# Exploring side-chain swaps in a minibinder for head-closure protein

The binder covers a surface of head-closure protein where phenylalanine, isoleucine and methionine side chains lie beside a polar patch of histidines, glutamine and arginines.

Target sequence: MTGFIDFASDFADMMIKHKGLRYCASTKDADGRSIPSASREFTFKGTHPQPAGQNDLRMLAEGSTPSSAIVIHSVQKLNITDNGKKGDVVIWDCEKYIVVQSNRRTGHHRNLLRKVQAGE

The 75-residue binder meets this surface with its first and third helices.

Starting binder: DFLELVRDIRDIYRENFKRVAKKKKKNPKKDQIDLFDRIEKAARDLVKNGGSEKDKKKFIKNMKKEYKKILKKIQ

Computed backbone of the complex, before any changes:
């Protein structure tokens, strides 16, 4: 649906600044030991978080609750958790949420995030 | 696709409307909240009835107009 809206401009007054952490890929030293992934802070504009819907919860682990997952819409692409590389983490309301799905739409992304659990 | 976009826009408007109502310490009226539920059905009906791309663009514009009306009433 290219051309229906300019997402950035049409929703500019509904966007907020989000703080996130973006991780480097894991690496191994010469002995095969994992080197801890470094992170850096970044900011992006996205919608105020909304609760995850029923279809979103089916994409998450069994027993996931609505309070454990949020959706943020953004023009900027966020990195998903993929094959040992930690996805972007968004800091919201004193909680950390990791991006587990980023569905590309025309002109923006719909991002599903779950709470980071202890030991992650 | 058009229905995915409509759902995203509806969700964005609904969350923003809730935030504005909370900031103004007002309880949204039922008919204002029901607008968001009716939008998806109306969009599905438009597609079912063979709505053109021009009709879809008008639908999106009308969503914005209706949202602005309820936003103005709560402010």
């Amino acid at each position: 649906m290219t051309g229906f809206i300019d997402f950035a401009s049409d929703f500019a007054d509904m966007m907020i600044k989000h703080k996130g952490l973006r991780y480097c890929a894991s690496t191994k030293d010469a002995d095969g030991r994992s080197i801890p992934s470094a992170s850096r802070e970044f900011t992006f504009k996205g919608t105020h978080p909304q609760p995850a819907g029923q279809n979103d919860l089916r994409m998450l682990a069994e027993g996931s609750t609505p309070s454990s997952a949020i959706v943020i819409h953004s023009v900027q692409k966020l990195n998903i958790t993929d094959n040992g590389k930690k996805g972007d983490v968004v800091i919201w309301d004193c909680e950390k949420y990791i991006v587990v799905q980023s569905n590309r739409r025309t002109g923006h992304h719909r991002n599903l995030l779950r709470k980071v659990q202890a030991g992650e | 696709d058009f229905l995915e976009l409509v759902r995203d826009i509806r969700d964005i408007y609904r969350e923003n409307f809730k935030r504005v109502a909370k900031k103004k310490k007002k309880n949204p009226k039922k008919d204002q909240i029901d607008l968001f539920d009716r939008i998806e059905k109306a969009a599905r009906d438009l597609v079912k009835n063979g709505g053109s791309e021009k009709d879809k663009k008008k639908f999106i514009k009308n969503m914005k107009k209706e949202y602005k009306k309820i936003l103005k009433k709560i402010q």

All structures and outcomes here are computed, and no experiment supports them. Each variant is made from the current lead, initially the starting binder, and compared with it.

## E to N at position 15, K to Q at position 56

Binder E15, in helix 1, rests against target Q50, and binder K56, in helix 3, against target F4. How should this variant rank against the current lead?

Result: Above it in predicted binding, and both swaps carry forward. Both contacts persist, and N15 adds a hydrogen bond to the target's H48 backbone, though binder D11 loses its bond to Q50. The short amide may suit this loop, but neither swap is tested alone.

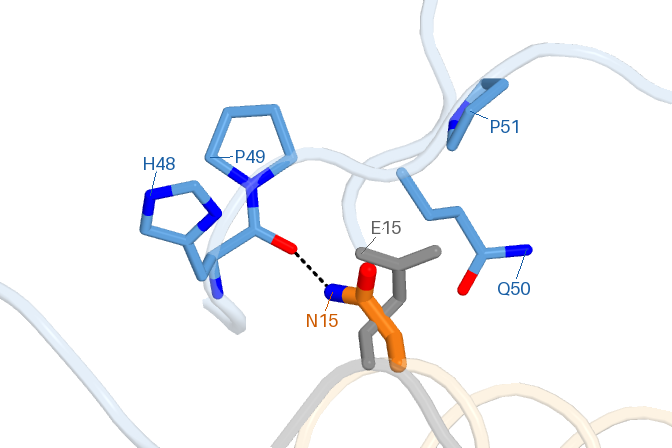
E to N at position 15 beside target H48, P49 and Q50, with the old side chain gray, the new one orange and target residues blue. In every panel, a dashed line is a polar contact in that particular model; the text follows the consensus of the predictions, so the two can differ.

## N to I at position 16, E to F at position 53, K to F at position 57

Binder N16 touches target M14. Binder E53 and K57 meet target F4, with K57 also touching G3 and hydrogen-bonding to the T2 backbone. Do these swaps reduce binding?

Result: Yes, predicted binding falls sharply. I16 keeps its contact, F53 shifts to target M1, and F57 retains only F4. Extra hydrophobic bulk may be a poor substitute for the backbone bond.

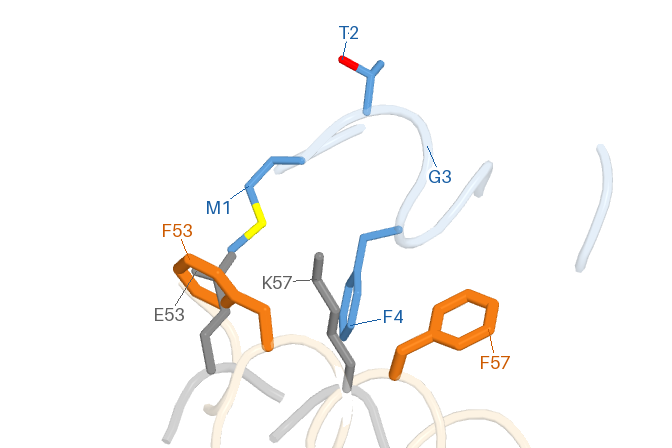
E to F at position 53 and K to F at position 57, near target M1 through F4.

## D to W at position 1, E to V at position 4

Binder D1 grazes target M1, while binder E4 forms a salt bridge with target R105. Do these swaps reduce affinity?

Result: Yes, they greatly reduce modelled affinity. W1 lies against target M1 and F4, but V4 touches R105 without pairing charges, and binder D8 loses its bridge to target R110. The lost bridges probably outweigh the added packing.

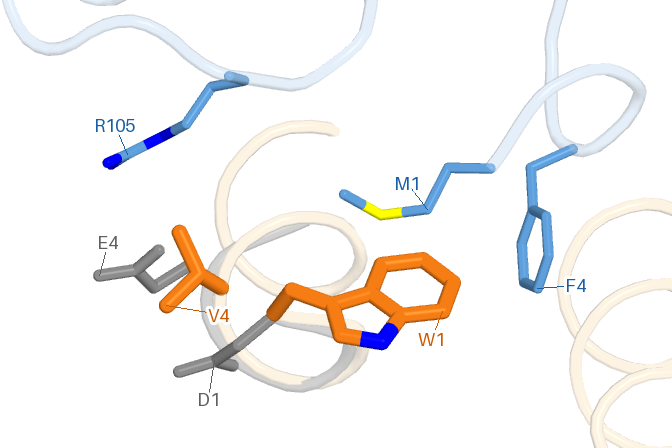
D to W at position 1 and E to V at position 4, with target M1, F4 and R105.

## N to E at position 16, Q to K at position 56

Binder N16 contacts target M14, and binder Q56 contacts target F4. Where should this variant rank?

Result: About level in predicted binding, so the current lead stays. Both contacts survive, and binder K64 gains packing against target I5 and D10. Restoring K56 without evident cost hints that N15 matters more in the earlier gain.

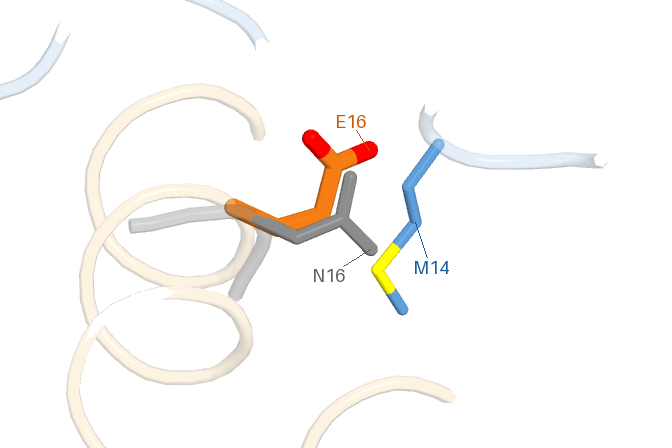
N to E at position 16, beside target M14.

## D to L at position 1, D to A at position 8, Q to V at position 56

Binder D8 bridges to target R105 and R110, hydrogen-bonds to H108 and touches H73. Binder D1 brushes target M1, and binder Q56 meets target F4. Do these swaps weaken binding?

Result: Yes, computed binding weakens, and the binder sits differently. V56 still reaches F4, but L1 and A8 have no lasting partner. Losing D8's polar network is a plausible cause.

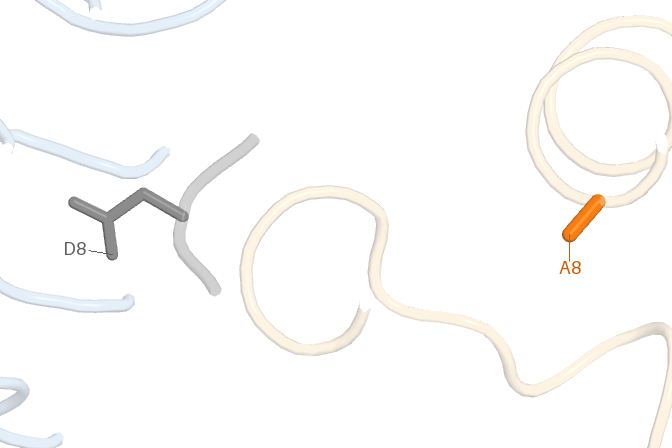
D to A at position 8, with the old binder overlaid on the new pose and no target residue close enough to draw.

## K to M at position 64, K to R at position 68

In helix 3, binder K64 forms a salt bridge with target D10, while binder K68 makes no stable contact. Do these swaps lower affinity?

Result: No, they raise predicted affinity, and both carry forward. M64 lies against target D10 and F11, while R68 has no settled partner in this model. Methionine's flexible, nonpolar chain may suit F11 well enough to repay the lost bridge.

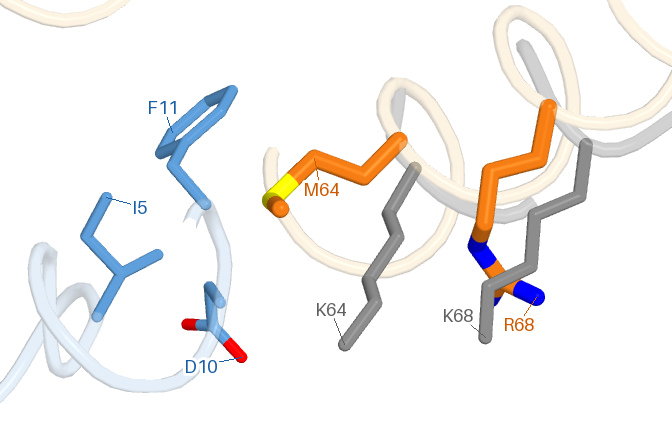
K to M at position 64 and K to R at position 68, with target I5, D10 and F11.

## I to N at position 12, N to M at position 16

Binder I12 nestles among target F7, F11, T47 and H73, and binder N16 touches target M14. How should this variant rank?

Result: Far below the current lead in predicted binding. N12 hydrogen-bonds to T47 and H73 but loses F7, while M16 keeps its contact. Polar bonds seem unable to replace hydrophobic packing in this partly aromatic pocket.

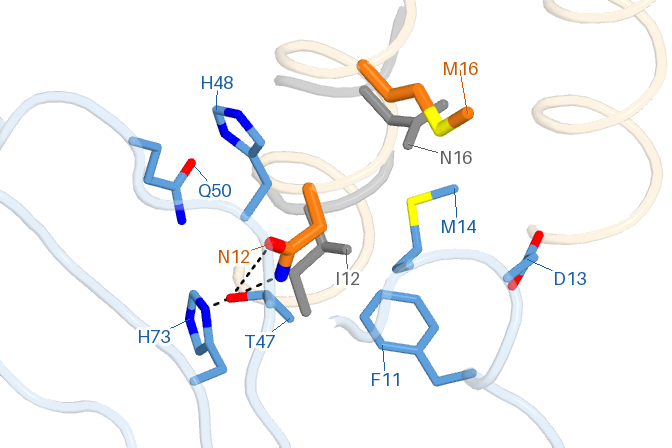
I to N at position 12 and N to M at position 16, with target F11, M14, T47 and H73.

## E to R at position 4, D to H at position 11, N to L at position 15

Binder E4 pairs with target R105, binder D11 skims target Q50, and binder N15 hydrogen-bonds to the target backbone at H48 and P49. Do these swaps reduce binding?

Result: Yes, modelled binding drops steeply. R4 puts a positive charge beside R105, H11 still only skims Q50, and L15 touches H48 and Q50 without the backbone bonds. Repulsion and lost bonds probably both contribute.

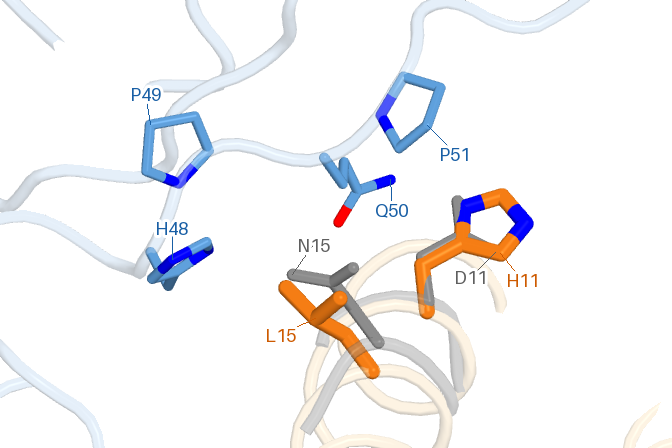
D to H at position 11 and N to L at position 15, near target H48 through P51.

## E to W at position 4, L to S at position 5, N to D at position 16

Binder E4 bridges to target R105, binder L5 covers target F4 and I5, and binder N16 meets target M14. Do these swaps reduce affinity?

Result: Yes, expected affinity declines. W4 and D16 keep their neighbors, but the salt bridge disappears and S5 scarcely reaches F4. Two hydrogen bonds to target H48 also go, so several losses could be responsible.

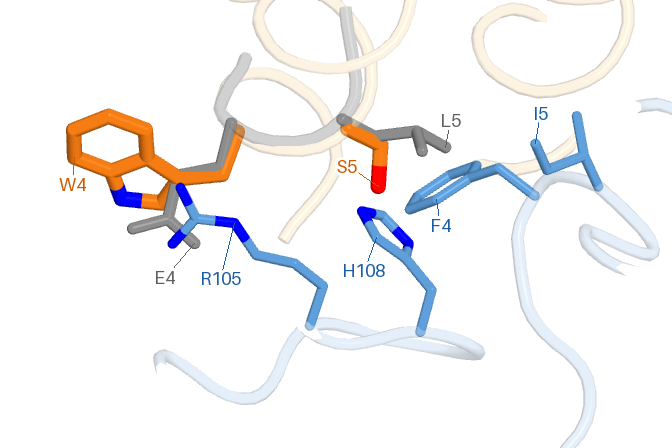
E to W at position 4 and L to S at position 5, with target F4, I5 and R105.

## D to S at position 1, L to D at position 5, I to T at position 9

Binder D1 now has no regular partner. Binder L5 lies on target F4 and I5, and binder I9 on target F11. Where should this variant rank?

Result: Above the current lead in predicted binding, and all three swaps carry forward. D5 keeps both contacts and hydrogen-bonds to the F4 backbone, T9 retains F11, and S1 grazes F4. Binder I60 and M64 also reach target I5. The backbone bond and added packing may together explain the gain.

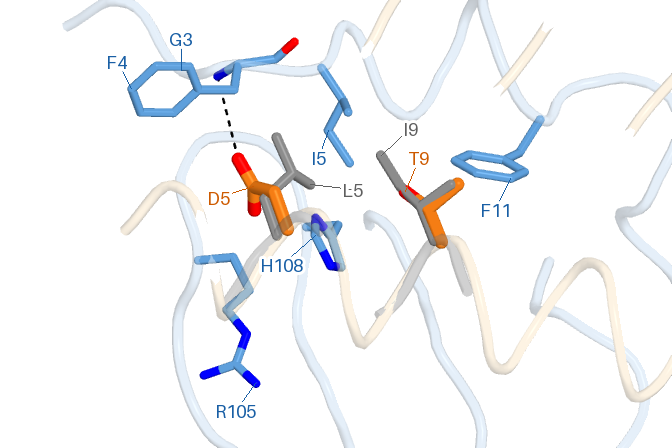
L to D at position 5 and I to T at position 9, with target F4, I5 and F11.

## R to H at position 19, E to Y at position 53

Binder R19 touches and hydrogen-bonds to target H48, while binder E53 leans on target F4. Do these swaps reduce binding?

Result: No, predicted binding roughly holds, and the current lead stays. H19 and Y53 reproduce the old contacts, which probably explains why little changes.

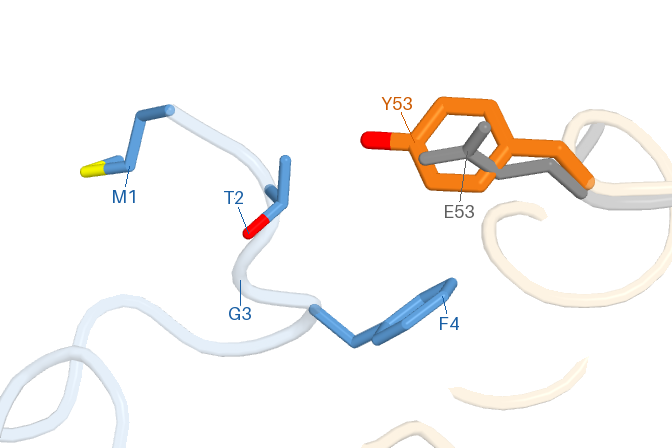
E to Y at position 53, near target M1 through F4.

## I to F at position 12, R to H at position 19

Binder I12 occupies the pocket of target F7, F11, T47 and H73, and binder R19 bonds to target H48. Do these swaps lower affinity?

Result: Yes, computed affinity is much lower. F12 touches the same residues, but H19 lacks the hydrogen bond, and binder D8 loses its bond to target H108. Since the previous variant tolerates H19, crowding by the larger ring at position 12 is the likelier cause.

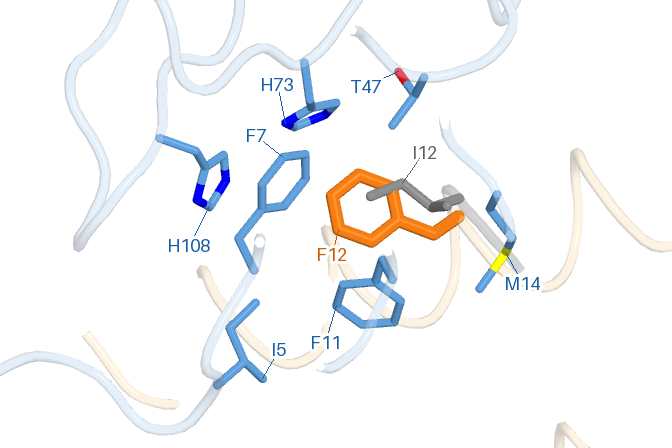
I to F at position 12, among target F7, F11, T47 and H73.

## E to N at position 4, D to S at position 8, T to S at position 9

Binder E4 and D8 both form salt bridges with target R105, and binder T9 touches target F11. How should this variant rank?

Result: Far below the current lead in modelled binding. N4 still touches R105 and S8 hydrogen-bonds to target R105 and H108, but both bridges vanish, and S9 only brushes target I5 and F11. Neutral polar groups appear insufficient beside this arginine.

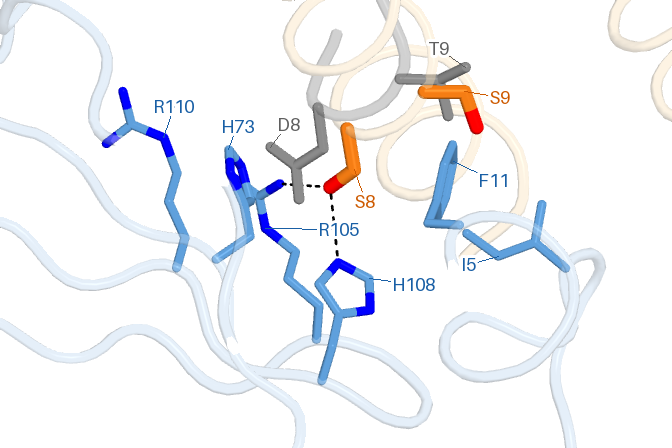
D to S at position 8 and T to S at position 9, with target F11, R105 and H108.

## R to F at position 19, Q to A at position 56, K to I at position 57

Binder R19 bonds to target H48, while binder Q56 and K57 rest against target F4. Do these swaps weaken binding?

Result: Yes, predicted binding weakens. F19 touches H48 without a hydrogen bond. I57 keeps F4, but binder A56 and E53 lose it. The missing bond and thinner cover over F4 may outweigh gains elsewhere, including a bridge from binder D8 to target R110.

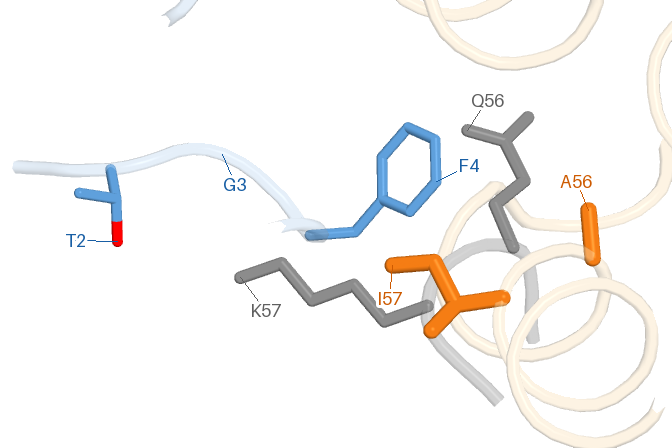
Q to A at position 56 and K to I at position 57, near target T2, G3 and F4.

## D to N at position 5, Y to H at position 13, N to A at position 15

Binder D5 bonds to the target backbone at F4, as binder N15 does at H48 and P49. Binder Y13 contacts target F11 and M14. Do these swaps reduce affinity?

Result: Yes, they reduce expected affinity. H13 keeps both neighbors, but N5 and A15 merely touch F4 and H48, respectively. Losing the backbone bonds at both sites is a likely reason.

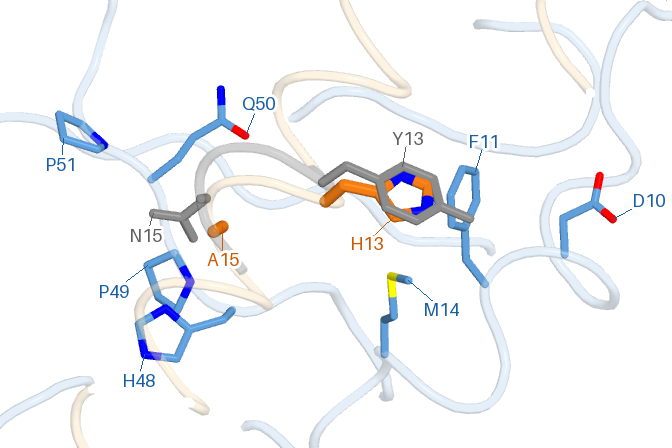
Y to H at position 13 and N to A at position 15, with target F11, M14, H48 and P49.

## D to E at position 11, R to E at position 19, L to G at position 71

Binder D11 and L71 lightly touch target Q50 and M14, respectively, and binder R19 bonds to target H48. Where should this variant rank?

Result: Below the current lead in predicted binding. E11 gains hydrogen bonds to target Q50 and H73 and a bridge to R110, but E19 loses the H48 bond and G71 has no lasting contact. Glycine may also loosen helix 3, though the contacts alone do not explain the decline.

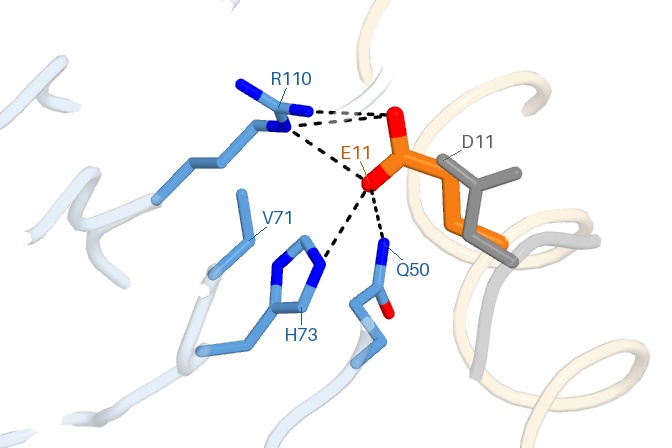
D to E at position 11, with target Q50, H73 and R110.

## What the predictions favor

The best design overall is predicted to bind far better than the starting binder, with a confidently modelled interface. It carries the new residues S1, D5, T9, N15, Q56, M64 and R68.

Final binder: SFLEDVRDTRDIYRNNFKRVAKKKKKNPKKDQIDLFDRIEKAARDLVKNGGSEKDQKKFIKNMMKEYRKILKKIQ

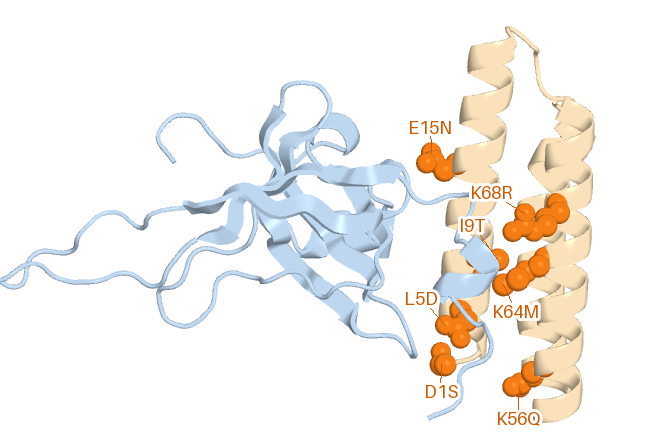
The whole complex, with the target pale blue, the binder pale orange and side chains that differ from the start as orange spheres.

Because swaps come in groups, each position's preference is an inference. In helix 1, the predictions favor a medium-sized hydrophobic residue, isoleucine, at position 12 and acids at positions 4 and 8 facing target R105. They also favor short side chains that hydrogen-bond to the target backbone, as binder D5 and N15 do, and a hydrogen-bonding partner for target H48 at position 19.

Binder T9 and Y13 cover target F11. In helix 3, the models favor methionine at position 64 against target I5 and F11, and side chains long enough to reach target F4 at positions 53, 56 and 57. They argue against a polar or bulky residue at position 12, neutral or positive replacements for the acids facing R105, and giving up backbone hydrogen bonds for hydrophobic bulk.